Student: The surface this nanobody covers is a helix and the neighbouring strands and loops of a DUF6894 domain-containing protein from Sphingomonas.

The target is: MQRYFFNVRDGASYLDAVGQEFASLADARAAAVRYAADVMRDETAALLSGEDWRVELVNEHGTIVFSIVVFTFAP

The starting binder is: QLQLVESGGGLVQAGGSMRLSCAASGTISSYSVGWHRQAPGKQRELVAKIWHGFIGYDDSVKGRFTISRDNTKNTVYLQMNSLKVEDTAVYYCAALRLLRPDEKYWGQGTQVTVSS

Predicted starting complex, target first:
């Protein structure tokens, strides 16, 4: 089991102070995708009016090991 | 506008158990809800949080404390087992939306005292 942290960034930051344990990096990456999906579902209006944002998956050493970046465009 | 009320605190002997409740005045399913504690002379610290299916614990309580949520009752719980004197603190619940972290809502706190 290793601990990973889910940080969300746009013009502001929400840092995950406690993290969550996963059996593998693959499991943590899948969780990061679901994390981003839940943000999009909860915050639809804010995302349409806000900056691009990302979920950063961070290991116990402070290294970003996976990111999901969400861009919106209004051509 | 969201109101949070903690309950369940009190006096307990070391090694004992206690369950805290955080009742919300409205729907909390999209909020990140955390339990924080503040011991005398110390900074307030996050000990457990829940957001959807994501749950995290501070190392000092992992394996002893369990956070859970009942969305039908708009209530978050903290089950505290194997309590230590060091767990003595005022426990606060807080709720926030992840993209609005500066719009945090706090309860008034509940005292937990662990006697040896």
């Amino acid at each position: 089991m290793q601990r990973y942290f889910f940080n969300v960034r746009d013009g502001a930051s929400y840092l995950d102070a406690v993290g969550q344990e996963f059996a593998s990096l693959a499991d943590a990456r899948a969780a990061a995708v679901r994390y981003a999906a839940d943000v999009m579902r909860d915050e639809t209006a804010a995302l349409l009016s806000g900056e691009d944002w990302r979920v950063e998956l961070v290991n116990e050493h402070g290294t970003i090991v996976f990111s999901i970046v969400v861009f919106t465009f209004a051509p | 506008q969201l109101q949070l009320v903690e309950s369940g605190g009190g006096l307990v002997q070391a090694g004992g158990s206690m369950r805290l409740s955080c009742a919300a005045s409205g729907t909390i399913s999209s909020y990140s809800v955390g339990w924080h504690r503040q011991a005398p002379g110390k900074q307030r610290e996050l000990v457990a949080k829940i957001w959807h299916g994501f749950i995290g614990y501070d190392d000092s309580v992992k394996g002893r404390f369990t956070i859970s949520r009942d969305n039908t009752k708009n209530t978050v719980y903290l089950q505290m087992n194997s309590l230590k004197v060091e767990d003595t603190a005022v426990y606060y619940c807080a709720a926030l939306r992840l993209l609005r972290p500066d719009e945090k809502y706090w309860g008034q706190g509940t005292q937990v005292t662990v006697s040896s």

Tutor: Every structure and binding outcome here is computed, and none comes from an assay. Each design is compared with the parent sequence, the best one so far.

Student: What do G to E at position 53 and L to I at position 96 do to predicted affinity? Binder G53 has no steady contact, and L96 rests on target Y14.

Tutor: They raise predicted affinity, and both enter the parent sequence. E53 forms a salt bridge with target R34, while I96 makes no steady contact. The charge pair is the likelier cause, though the substitutions come together.

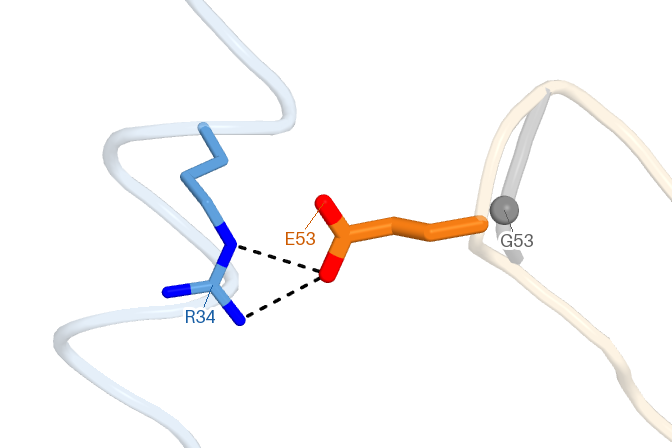
G to E at position 53 beside target R34, with old in gray, new in orange and target residues in blue. Each close-up shows one of several predicted models, with close polar atoms joined by dashes; some don't hold up in repeat predictions, and the text doesn't count them.

Student: Suppose K to W at position 49 and L to W at position 99 are present. Is modelled binding poorer? K49 pairs with target D16 and touches V18; L99 contacts target V8, Y14, V39 and E43.

Tutor: Yes, far poorer in the prediction. The pose changes: W49 only grazes target Q20, and W99 lies along the helix. The lost salt bridge and added bulk may both matter.

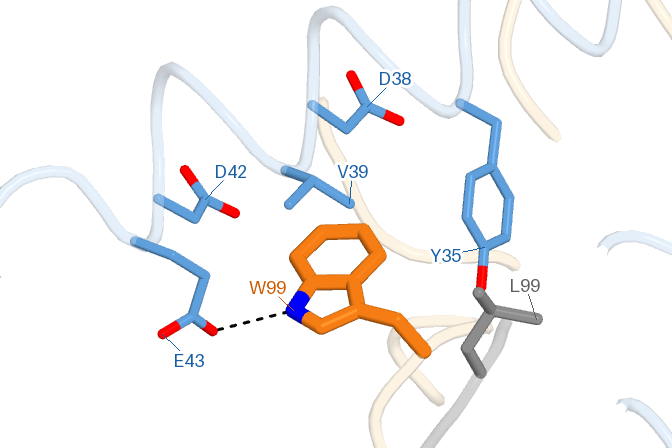
L to W at position 99 near target Y35, D38, V39, D42 and E43, with the old binder laid onto the new pose.

Student: Might H to M at position 52, R to Y at position 97 and L to V at position 99 weaken predicted binding? H52 and R97 hydrogen-bond to target D42, R97 pairs with target E43, and L99 touches target V8 and V39.

Tutor: Yes, much weaker binding is expected. No reliable pose emerges, so there are no new contacts to explain it.

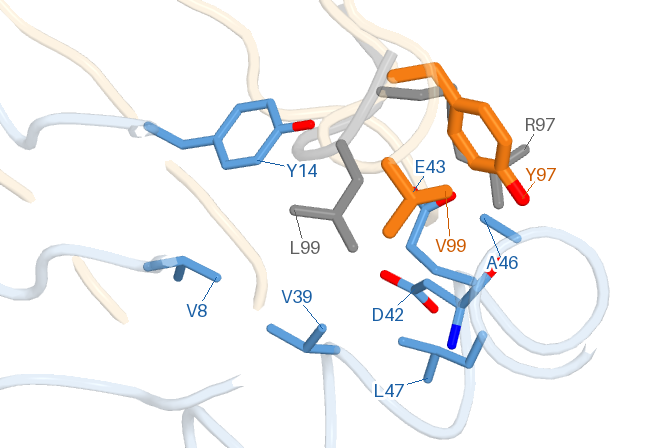
L to V at position 99 and R to Y at position 97, laid onto the parent pose near target V8, V39, D42 and E43.

Student: Do D to P at position 58 and L to Y at position 99 disrupt modelled association? D58 skims target V18, and L99 occupies that same patch.

Tutor: Yes, predicted association suffers greatly. The pose is again uncertain, so backbone strain from proline or crowding by tyrosine is only a guess.

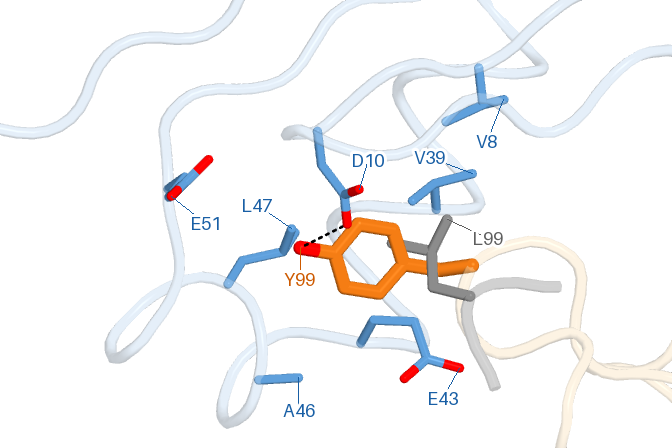
L to Y at position 99 near target V8, D10, V39 and E43.

Student: How does computed affinity respond to W to F at position 51, L to P at position 98 and K to L at position 104? W51 contacts target Y35, D38, V39 and D42, L98 touches target Y35, and K104 has no steady partner.

Tutor: It is predicted to rise, and all three carry forward. F51 keeps target Y35 and V39, P98 meets target V8, Y14 and V39, and L104 stays clear. Proline may stiffen CDR3 in a shape suiting this hydrophobic patch.

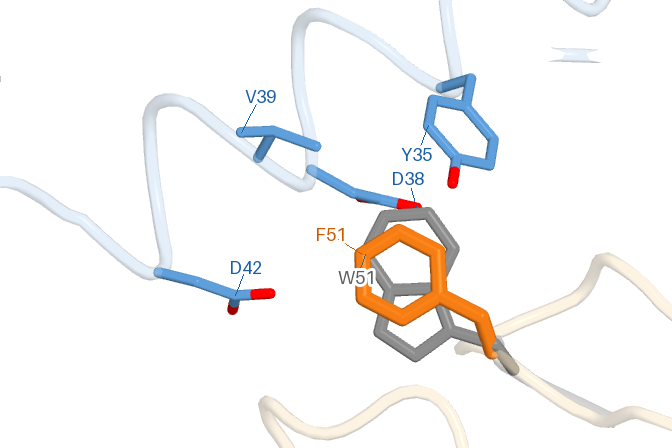
W to F at position 51 near target Y35, D38, V39 and D42.

Student: With S to K at position 30 and I to L at position 55, is this expected to be a poorer binder? S30 touches target D42; I55 brushes target G19 and Q20.

Tutor: No, it is modelled as about equal, and the parent sequence stays. K30 hydrogen-bonds to the backbone of target D42, and L55's backbone to target Q20. Losing binder R100's salt bridge to target E43 may offset that.

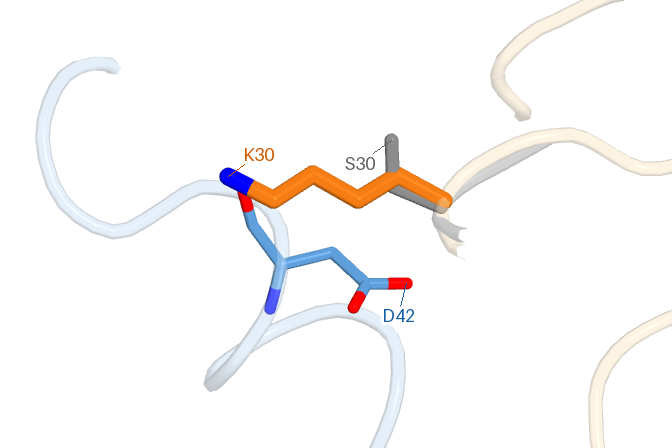
S to K at position 30 beside target D42.

Student: Is a design with E to Y at position 53 and F to N at position 54 predicted to bind more poorly? E53 pairs with target R34; F54 nestles among target F6, A31, R34 and Y35.

Tutor: Yes, poorer binding is expected. Y53 only grazes target Q20, while N54 hydrogen-bonds to it and touches target Y35. That probably cannot replace a salt bridge and a well-packed ring.

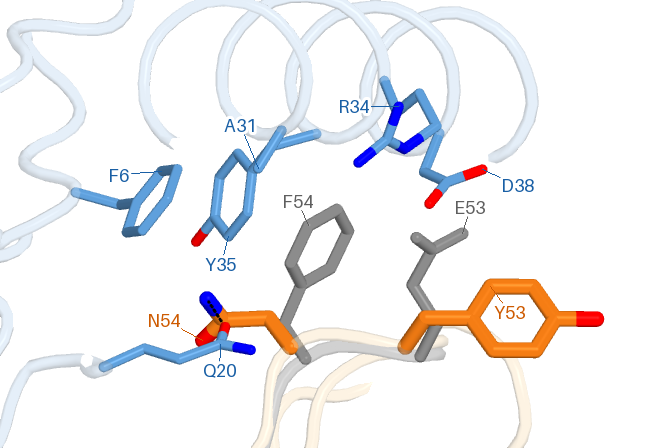
F to N at position 54 and E to Y at position 53 near target F6, Q20, R34 and Y35.

Student: Is modelled association disrupted by G to S at position 56 and P to L at position 98? G56 skims target V18 and G19; P98 contacts target V8, Y14 and V39.

Tutor: Yes, severely, in the prediction. S56 hydrogen-bonds to the backbone of target G19, and L98 trades target V39 for Y35. Binder S32, L46 and K49 each lose a contact, suggesting a poorer overall fit.

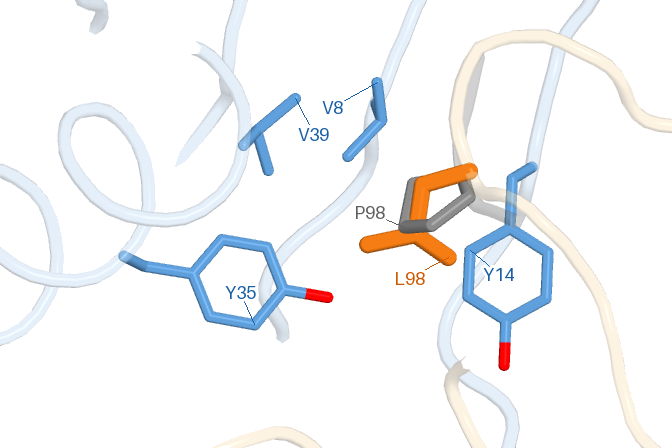
P to L at position 98 near target V8, Y14, Y35 and V39.

Student: What do S to D at position 32 and F to Y at position 51 do to predicted affinity? S32 hydrogen-bonds to target Y14; F51 lies against target Y35 and V39.

Tutor: Computed affinity rises, and both join the parent sequence. D32 keeps the bond and adds packing against target Y14. Y51 keeps its ring contacts and hydrogen-bonds to target D42 and the backbone of D38 and V39. Its hydroxyl plausibly suits this partly polar helix face.

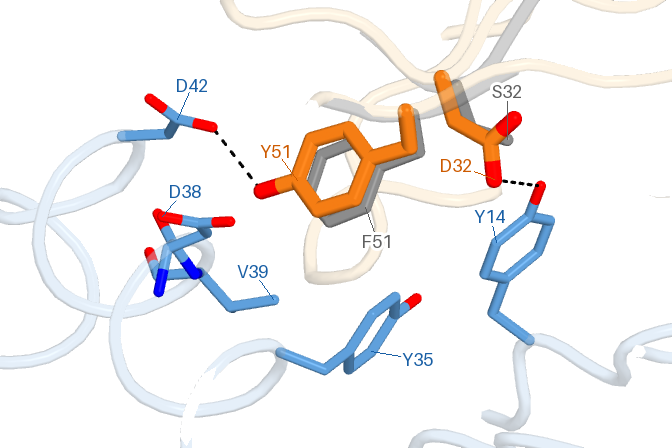
F to Y at position 51 and S to D at position 32 near target Y14, Y35, D38, V39 and D42.

Student: Suppose the design has E to G at position 53 and P to L at position 98. Is it expected to be poorer? E53 still pairs with target R34, and P98 covers target V8, Y14 and V39.

Tutor: Yes, predicted binding is poorer. G53 has no steady contact. L98 touches target Y14 and Y35 and makes a backbone hydrogen bond to target E43, but leaves both valines. Either loss could contribute.

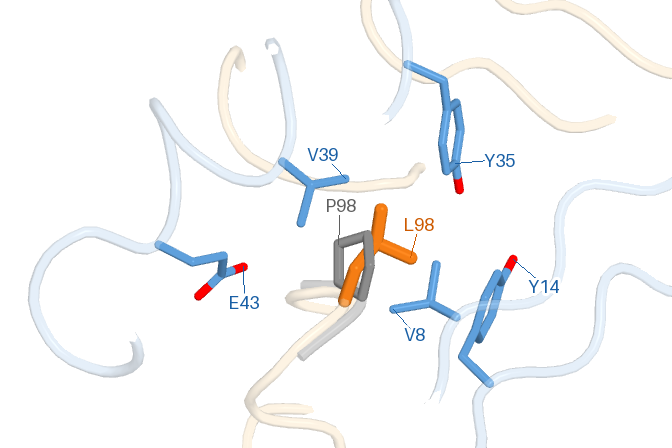
P to L at position 98 near target V8, Y14, Y35, V39 and E43.

Student: Might F to L at position 54, D to Y at position 58 and I to Y at position 96 weaken computed binding? F54 contacts target F6, A31, R34 and Y35, D58 skims target V18, and I96 touches target Y14.

Tutor: Yes, weaker binding is expected. Both tyrosines keep the old contacts, but L54 reaches only target F6 and Y35, and binder D32 loses target Y14. Leucine may underfill the ring's site.

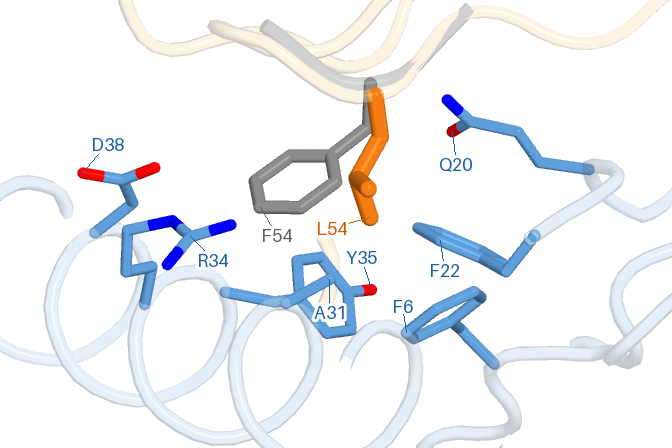
F to L at position 54 near target F6, A31, R34 and Y35.

Student: Do Y to N at position 51, I to S at position 55 and G to M at position 56 disrupt predicted association? Y51 spans the target helix, I55's backbone bonds to target Q20, and G56 skims target V18 and G19.

Tutor: Yes, modelled association is far weaker. N51 retains only target Y35, S55 keeps the backbone bond, and M56 meets target D16, V18 and G19. Lost helix contacts probably outweigh that new packing.

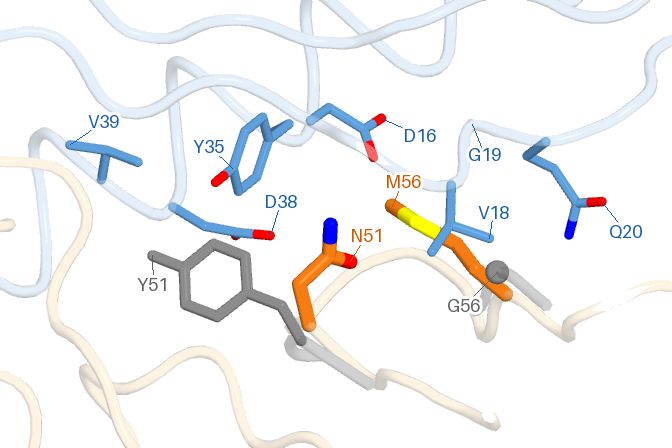
Y to N at position 51 and G to M at position 56 near target D16, V18, G19, Y35 and V39.

Student: What happens to computed affinity with S to G at position 30, E to G at position 53 and G to S at position 56? S30 touches target D42, E53 pairs with target R34, and G56 brushes target V18 and G19.

Tutor: It is predicted to fall. S56 rests on target V18 and bonds to G19's backbone, but G30 hardly reaches target D42 and G53 lacks a partner. The missing salt bridge is again a plausible cause.

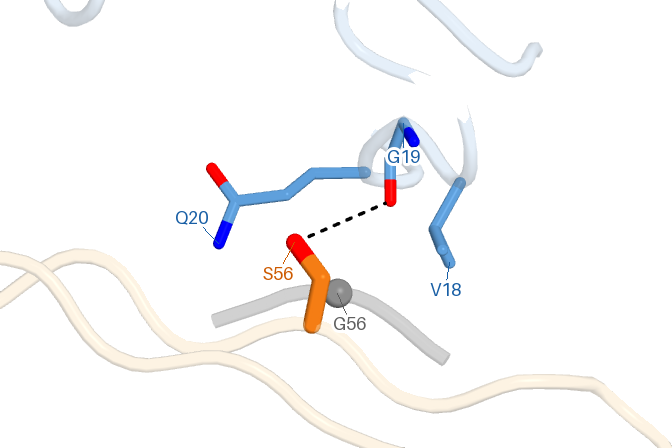
G to S at position 56 near target V18, G19 and Q20.

Student: Given S to N at position 30, H to F at position 52 and Y to N at position 57, is predicted binding poorer? S30 touches target D42, H52 contacts target D38 and D42, and Y57 skims target V18 and G19.

Tutor: Yes, far poorer as computed. N30 hydrogen-bonds to target D42, and N57's backbone to target R3. F52 keeps target D38 but cannot hydrogen-bond as histidine does, and binder Y51 loses bonds to the helix backbone. That polar network may be weakened.

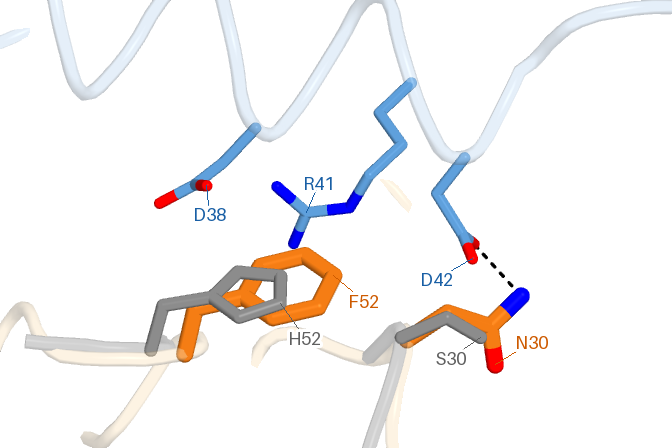
H to F at position 52 and S to N at position 30 near target D38, R41 and D42.

Student: Might a design with D to W at position 32, G to L at position 56 and L to Y at position 99 be expected to bind more poorly? D32 bonds to target Y14, G56 skims target V18 and G19, and L99 sits among target V8, D10, V39, E43, A46 and W53.

Tutor: Yes, much poorer binding is expected. W32 switches to target Y35, L56 touches target V18, and Y99 bonds to target D10 but leaves V39. Binder I96, R97 and P98 lose contacts, suggesting that the bulk displaces CDR3.

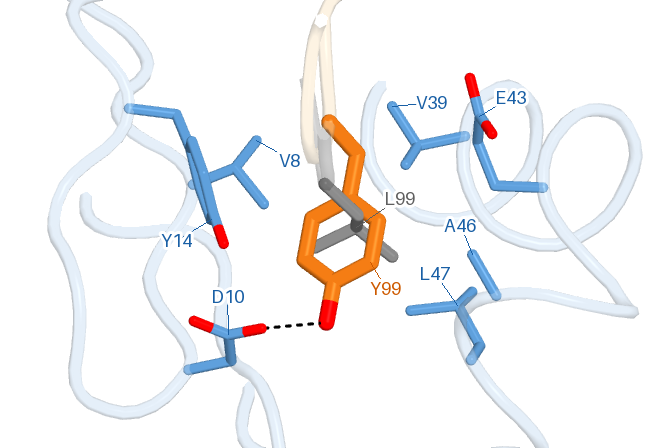
L to Y at position 99 near target V8, D10, Y14, V39, E43 and A46.

Student: Do F to A at position 54 and Y to I at position 57 disrupt modelled association? F54 lies between target F6 and the helix; Y57 brushes target V18 and G19.

Tutor: Yes, predicted association weakens. A54 touches only target Y35, while I57 remains peripheral, so the missing ring is the likelier cause.

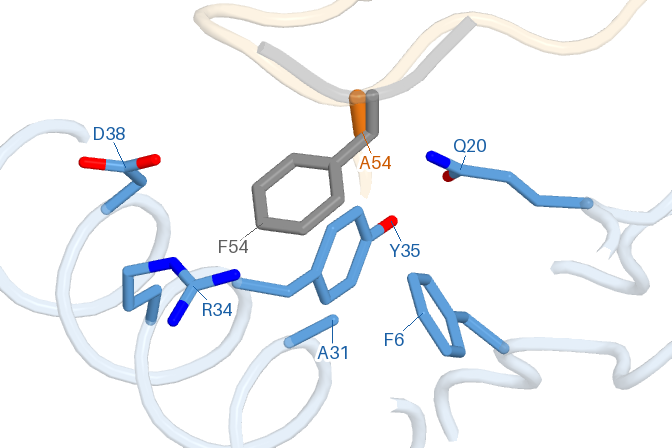
F to A at position 54 near target F6, A31, R34 and Y35.

Student: Which design is best overall?

Tutor: The one carrying D32, Y51, E53, I96, P98 and L104, predicted to bind far better than the start, with a confidently modelled interface: QLQLVESGGGLVQAGGSMRLSCAASGTISSYDVGWHRQAPGKQRELVAKIYHEFIGYDDSVKGRFTISRDNTKNTVYLQMNSLKVEDTAVYYCAAIRPLRPDELYWGQGTQVTVSS

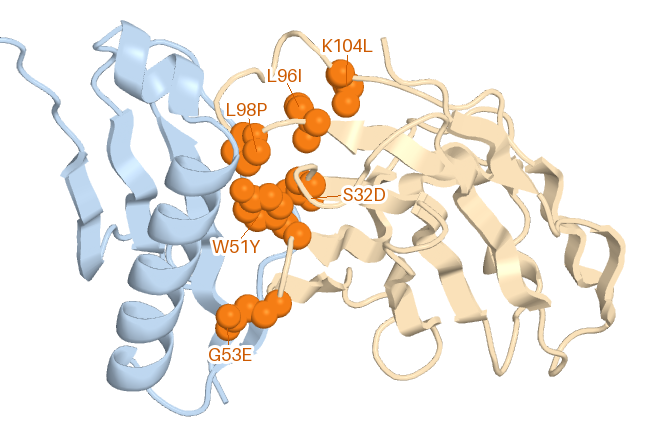
The final complex, with the target pale blue, the binder pale orange and side chains differing from the start as orange spheres.

Student: What does this target want from a binder?

Tutor: In CDR2, the predictions favor an aromatic F54 between target F6 and the helix, and hydrogen-bonding rings, Y51 and H52, facing target D42. They favor complementary charges: binder E53 against target R34, and binder K49 against target D16. In CDR3, compact, nonpolar P98 and L99 cover target V8 and V39, while binder D32 and I96 meet target Y14.

Designs that shrink 54, put large rings at 99, or replace H52, G56 or P98 fare worse in the predictions. Since the substitutions come in groups, each single-position preference remains an inference.